An exposed β-strand poses a particular chemical problem: its backbone amides and carbonyls are already satisfied by water, so a binder must replace those hydrogen bonds while also fitting the surrounding side chains. The target here, a bacterial DUF3107 domain-containing protein, presented such a strand, part nonpolar and part charged, with a helix alongside and a glycine-rich tail beyond.

Target sequence: MAKETEERERVVLGLKGGGGLPLKLSTADRTRLFDSLEKGDWIDLDDEDGPVRVNCSQVVYVRSESEEHRVGFGLG

The starting design, an 86-residue minibinder: SKLEKIAKKFDVEIYEEESEEPGVFEFEAYFEIDGVNFNAEFEIKENGTARVYLYAEAKNESSTFFGSAFKKAEELNKEIIEELAQ

Modelled complex:
Amino acid sequence: MAKETEERERVVLGLKGGGGLPLKLSTADRTRLFDSLEKGDWIDLDDEDGPVRVNCSQVVYVRSESEEHRVGFGLG
Amino acid sequence: SKLEKIAKKFDVEIYEEESEEPGVFEFEAYFEIDGVNFNAEFEIKENGTARVYLYAEAKNESSTFFGSAFKKAEELNKEIIEELAQ
Repeated sequence: MAKETEERERVVLGLKGGGGLPLKLSTADRTRLFDSLEKGDWIDLDDEDGPVRVNCSQVVYVRSESEEHRVGFGLG
Repeated sequence: SKLEKIAKKFDVEIYEEESEEPGVFEFEAYFEIDGVNFNAEFEIKENGTARVYLYAEAKNESSTFFGSAFKKAEELNKEIIEELAQ
């Protein structure tokens, strides 16, 4: 059966000039993105809505959103 | 409190927030890893759903080294959620 690759992770890249670039990426592409961010390289990503090329030297912030369902949180 | 224990265990600053939505428990964690400032907002619902908004920016204007620090921050957030779920 397939691995957990069917679920994509949300990331927003804050770009110089004030724009936000929302992406939904595979885990592999997200990992590649973070490596590219450290180098400031161009990277090609397979976003949920299609291919995107990003100049990582233009990124000034990163925002990630995640949601997990867990039973038994100690909230009472 | 449980949040105080988490703050000490993981060496993070935690600020509990009052939520207007019933059944939602909210707090923020602030921490710094490898020159990157992080703010993580946790929303914990009674149905067992945890949502985390992780924001990161470099400490210096010219710094863009987010990758490895961001991964460490996400691992920390998961550990916080696991601790909270106990």

All structures and binding changes were computational predictions, not experimental observations.

The binder's fourth strand paired with the target's strand from V62 to R70, while its second helix reached target residues R30, F34 and E38 in the helix and F73 in the tail. Each variant was made from, and compared with, the best design so far, called the reference.

Carrying E to F at position 57, the binder was predicted to bind like the starting design, which remained the reference. The glutamate, on the pairing strand, had only grazed target V60 and Y61. Phenylalanine lay against Y61, a reasonable aromatic pairing that brought no evident advantage.

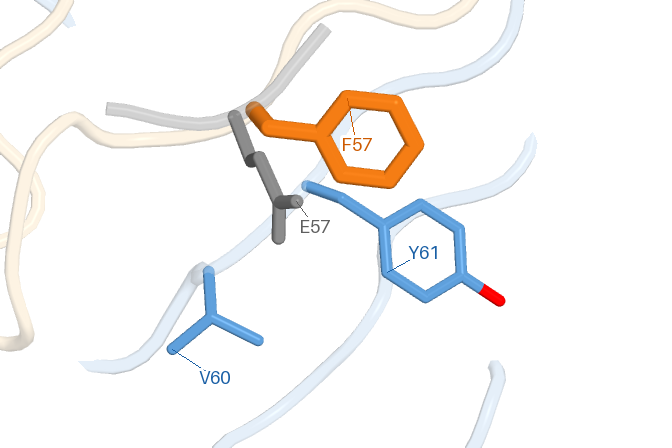
E to F at position 57 beside target V60 and Y61, with the old side chain gray, the new one orange and target residues blue. The close-ups each come from a single predicted structure, whose polar contacts are dashed; the description keeps to bonds found in a majority of the models.

The binder with L to V at position 54 and E to D at position 57 fell far short of the reference in predicted binding. L54 had paired its backbone with target S64, but the variant could not be placed reliably, so no contacts explained the loss or singled out either shortened side chain.

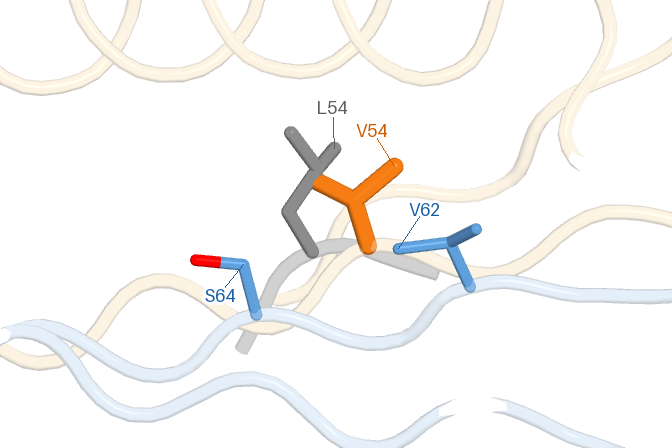
L to V at position 54, laid onto the earlier pose, with target V62 and S64.

The variant with F to L at position 66 looked like a better binder in the model and became the reference. In the second helix, phenylalanine had rested against target Y61 and V62. Leucine kept only V62, while binder S63 gained a hydrogen bond to the backbone of target L37. A smaller nonpolar group may have let this region settle more comfortably.

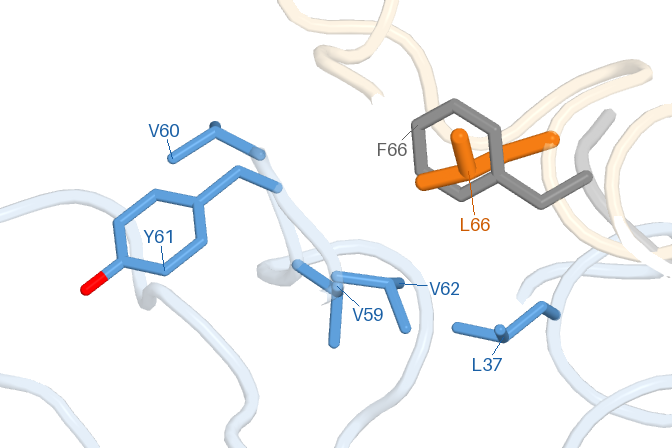
F to L at position 66, with target L37 and V59 through V62.

Predicted binding under A to L at position 58 was improved, and this replacement was also kept. Alanine, at the end of the pairing strand, had contacted only target V60. Leucine retained the backbone hydrogen bond there and spread across target V59 through V62, probably burying more nonpolar surface. Binder L66 also reached target F34 and L37, and binder Y53 met target R63, although the bond from binder S63 disappeared.

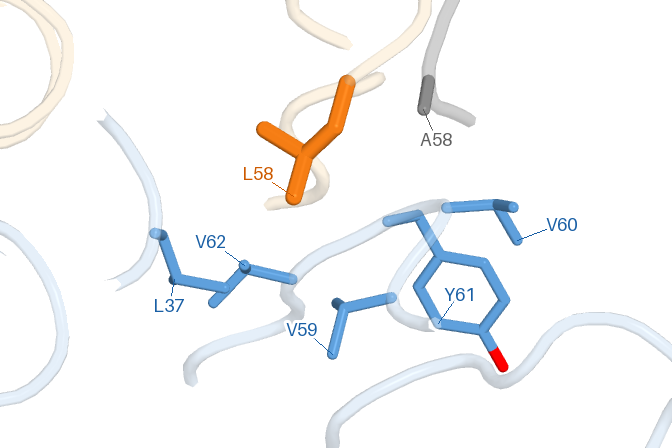
A to L at position 58, with target L37 and V59 through V62.

When V to N at position 52 and F to Y at position 65 were applied, computed binding went down. Either ring at loop position 65 merely brushed target E38. Asparagine added hydrogen bonds to target S66, but the neighbouring strand pairing changed: binder A50 lost target E68, and binder G48 switched from target R70 to V71. The new polar contacts may not have repaid that disturbance, though neither replacement was tested alone.

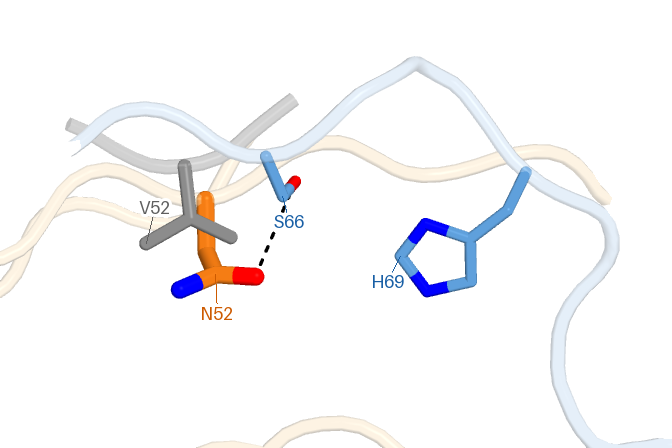
V to N at position 52, with target S66 and H69.

For predicted binding, T to N at position 49 was inconsequential. Both strand residues lay against target E67, and asparagine added a hydrogen bond to it. Such a bond may gain little when it merely replaces one to water.

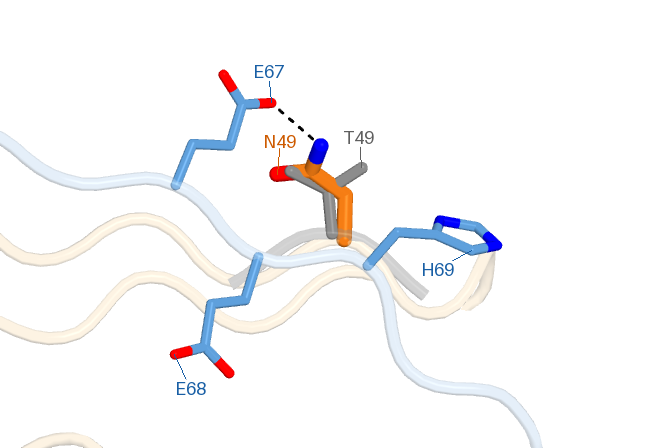
T to N at position 49, with target E67, E68 and H69.

Carrying L to A at position 58 and E to K at position 74, the binder was predicted to bind far worse than the reference. Alanine gave up target V62 and reversed an earlier gain. In the second helix, the charge reversal exchanged a salt bridge with target R30 for one with target E9. Both replacements plausibly contributed, but the cost of the lysine was not isolated.

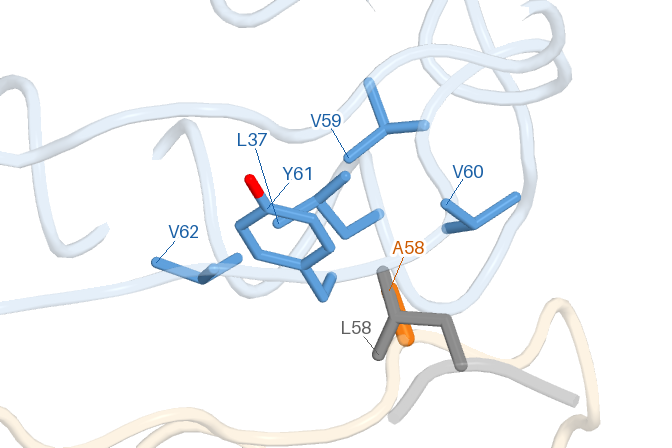
L to A at position 58, with target L37 and V59 through V62.

The binder with N to Y at position 47 and L to Y at position 58 greatly underperformed the reference in the model. Loop position 47 only shifted a faint contact from target H69 to R70. Y58 hydrogen-bonded to the backbone of target V59, but lost the backbone pairing with V60 and the packing against V59, Y61 and V62. Poor fit of this large, polar-tipped ring seemed the likelier cause.

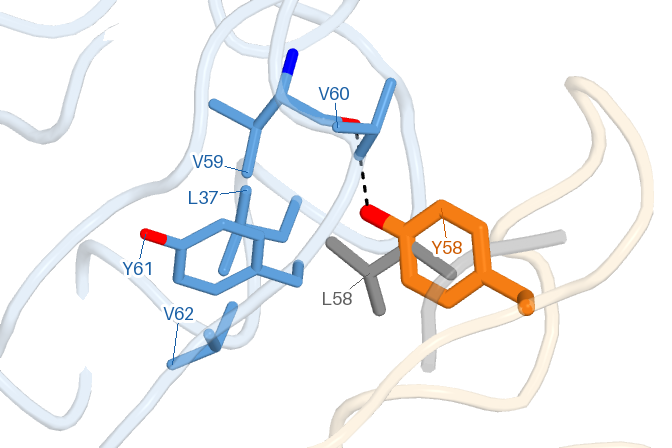
L to Y at position 58, with target L37 and V59 through V62.

The variant with V to A at position 52 looked like a worse binder in the prediction. Its backbone still paired with target S66, but binder G48 and A50 lost their pairing with target R70 and E68, despite new side-chain contacts to E68. The asparagine variant had shown the same losses, suggesting that β-branched valine, which favors extended backbones, held this stretch in shape.

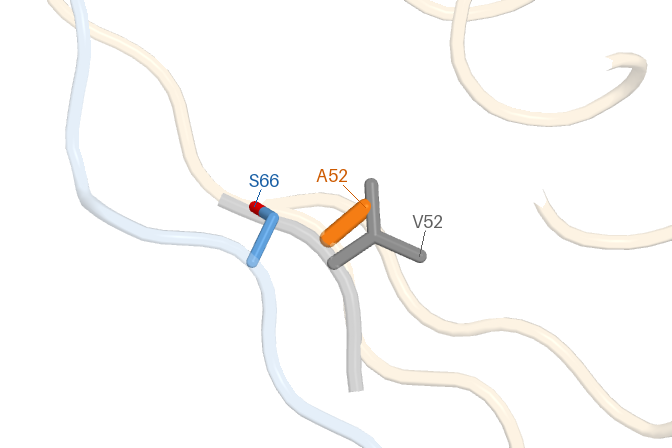
V to A at position 52, with target S66.

Computed binding under E to S at position 46 and Y to Q at position 53 was impaired. Loop position 46 went from no stable contact to a glancing one with target L75. On the strand, tyrosine had lain across target R63 and E65, whereas glutamine kept only E65. A broad ring may cover those long side chains better, although the two replacements were not separated.

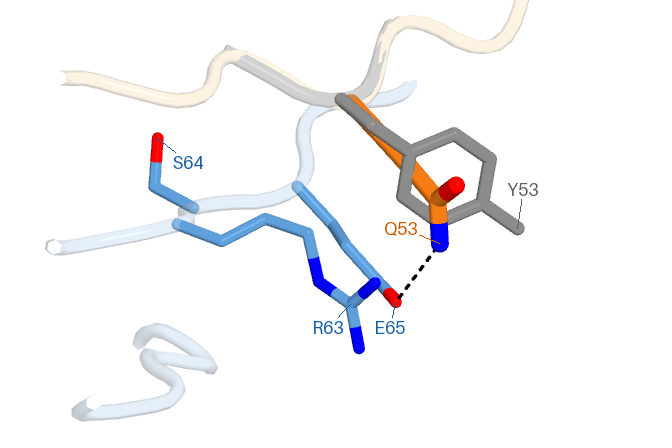
Y to Q at position 53, with target R63, S64 and E65.

When A to L at position 56 and E to F at position 57 were applied, predicted binding went up, and both entered the reference. L56 kept the backbone pairing with target V62 and reached target F34, which alanine had not, while F57 again rested on target Y61. Binder F65 gained a backbone hydrogen bond to target E38, though binder L58 and L66 surrendered some packing. Since F57 alone had been neutral in the starting design, leucine's added nonpolar reach was the likelier source of the gain.

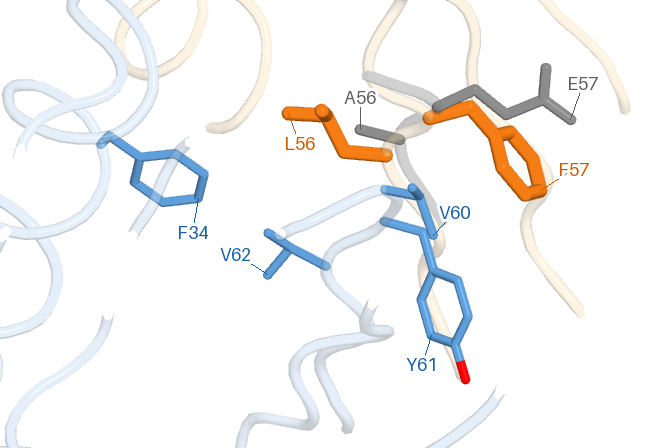
A to L at position 56 and E to F at position 57, with target F34, V60, Y61 and V62.

For modelled binding, A to D at position 50 with F to I at position 70 was very harmful. A50 had paired with target E68 and touched target F73; aspartate paired with S66 instead, and the binder shifted, losing other contacts with the target's tail. Isoleucine, in the second helix, kept target F34 but traded R30 and S64 for V62. A charge beside F73 was plausibly unwelcome, yet either replacement could have been responsible.

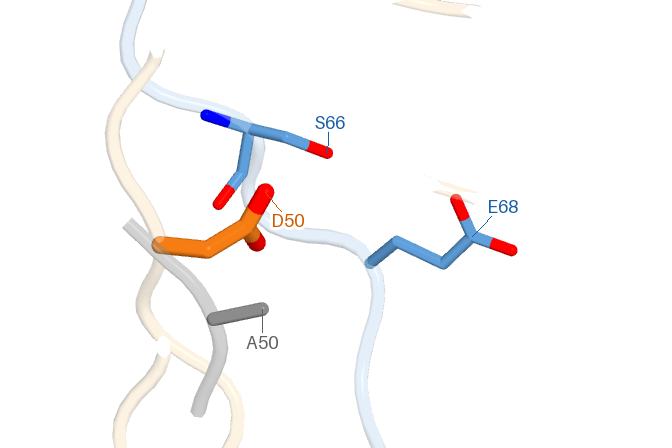
A to D at position 50, with the old binder laid onto the new pose, beside target S66 and E68.

Carrying T to K at position 64, the binder was expected to bind like the reference. Both loop residues only skimmed target E38, and the added positive charge formed no salt bridge with it.

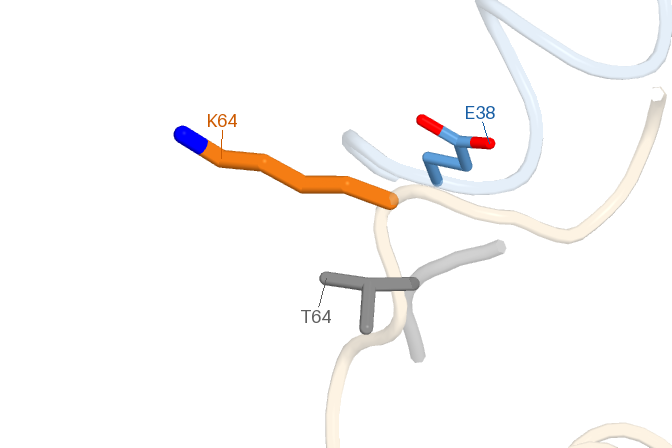
T to K at position 64, with target E38.

The binder with Y to W at position 55 and E to K at position 75 matched the reference in predicted binding. On the strand, tryptophan covered target Y61 and R63 as tyrosine had, so the larger ring apparently added nothing. Helix position 75 made no lasting target contact with either charge.

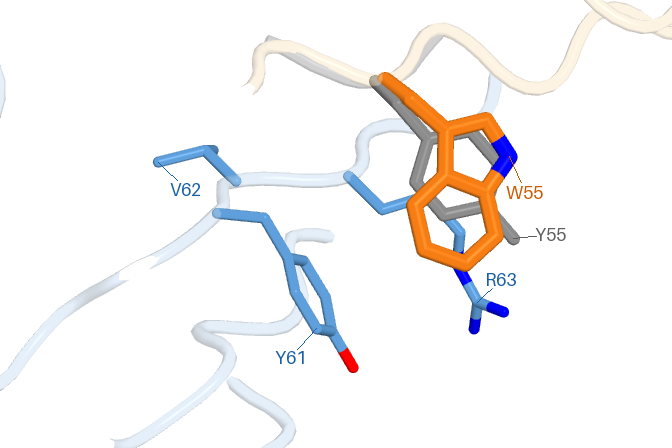
Y to W at position 55, with target Y61, V62 and R63.

The variant with N to T at position 47 looked neither better nor worse in the model. Asparagine had grazed target H69 and R70, and threonine grazed only R70, consistent with a loop at the margin of the interface.

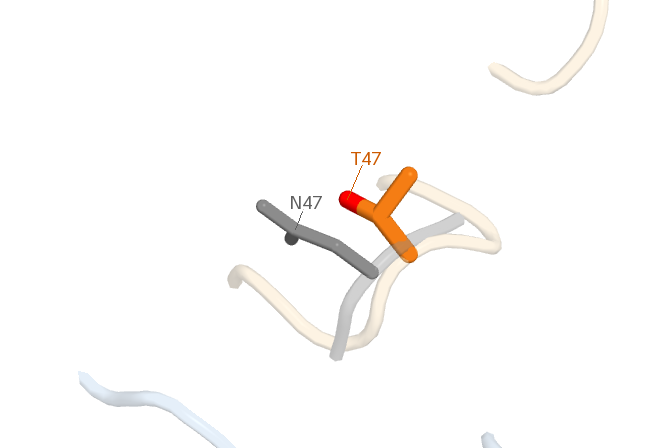
N to T at position 47, with no target residue near enough to draw.

Predicted binding under L to M at position 84 was severely impaired. Near the end of the second helix, leucine had nestled against target F73 and L75 and paired its backbone with G74. Methionine held no stable contact, and binder F25, A50 and I81 also lost their hold on the tail. Leucine's compact, branched shape probably organized this cluster in a way that flexible methionine could not.

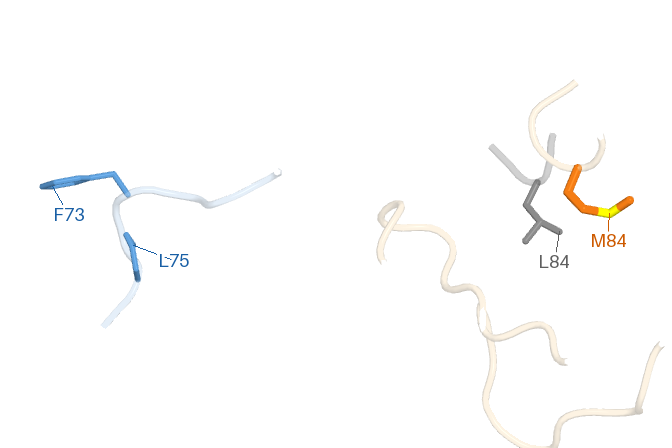
L to M at position 84, with target F73 and L75.

When F to I at position 70 was applied alone, computed binding went down sharply. Phenylalanine had spanned R30 and F34 on the target's helix and S64 on its strand, whereas isoleucine kept only F34. Binder F65 also lost its hydrogen bond to target E38. Bridging helix and strand apparently required the ring, whose removal could have sufficed to explain the earlier double replacement's result.

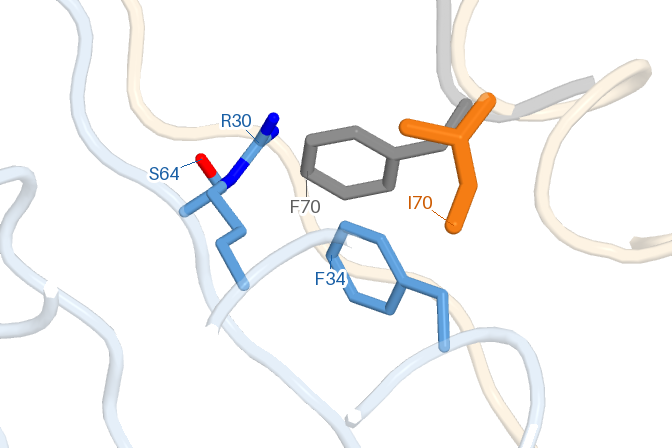
F to I at position 70, with target R30, F34 and S64.

For predicted binding, Q to Y at position 86 was very harmful. The terminal glutamine had made only fleeting contact with target G72 and G74, and the variant had no dependable bound arrangement. The contacts did not explain so large an effect.

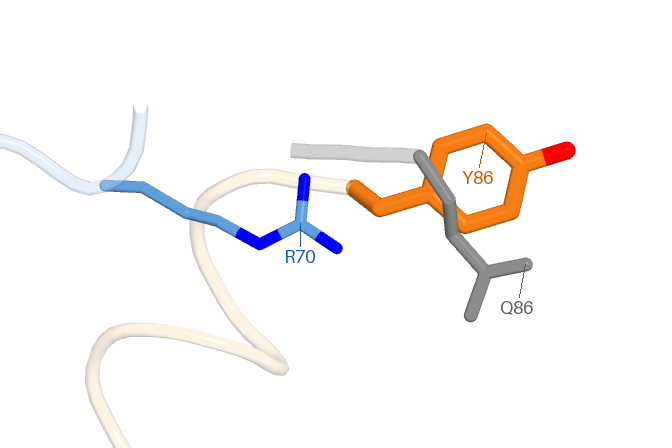
Q to Y at position 86, with target R70.

Carrying E to Y at position 82, the binder was predicted to bind like the reference. This helix position exchanged a salt bridge with target R70 for packing against the same arginine, apparently an even trade, and glutamate was retained.

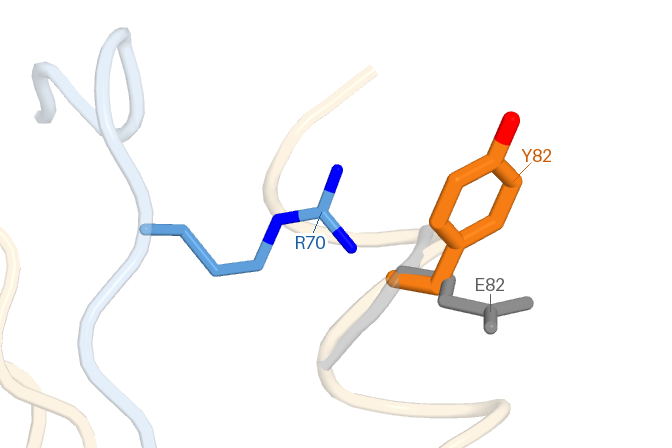
E to Y at position 82, with target R70.

The best design overall therefore carried F to L at position 66, A to L at positions 58 and 56, and E to F at position 57. It was predicted to bind far better than the starting design, with a confidently modelled interface.

Final sequence: SKLEKIAKKFDVEIYEEESEEPGVFEFEAYFEIDGVNFNAEFEIKENGTARVYLYLFLKNESSTFLGSAFKKAEELNKEIIEELAQ

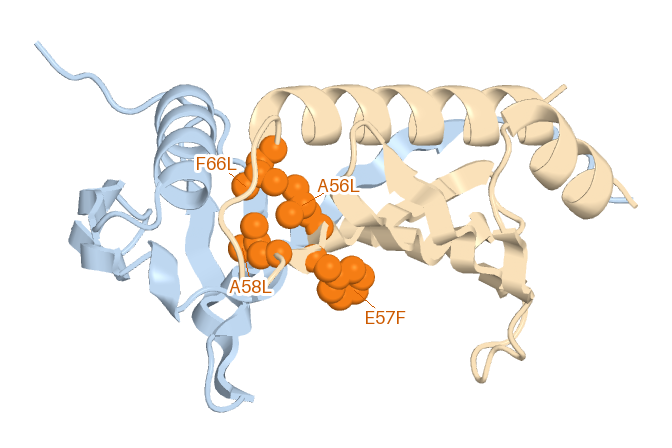
The final complex, with the target pale blue, the binder pale orange and side chains that differ from the start as orange spheres.

The predictions favored a binder whose strand, from position 48 to 58, paired with the target's backbone from R70 to V60. Along it they preferred valine at 52, apparently for shape, and leucines at 56 and 58 to reach the nonpolar target residues F34, V59 and V60. Aromatic rings at 53 and 55 covered target Y61, R63 and E65. In the binder's second helix, leucine at 66 suited the surface around target L37, phenylalanine at 70 bridged the target's helix and strand, and leucine at 84 held target F73 and L75. Alanine at 50, tyrosine at 53 and glutamate at 74, opposite target R30, seemed worth keeping, although they were changed only in double replacements.

The predictions disfavored alanine at 52, isoleucine at 70, methionine at 84 and tyrosine at 86, and less certainly asparagine at 52 and tyrosine at 58. Polar exchanges at 47, 49 and 64 offered little. What they favored most was nonpolar side chains of closely fitting shape around an undisturbed strand pairing.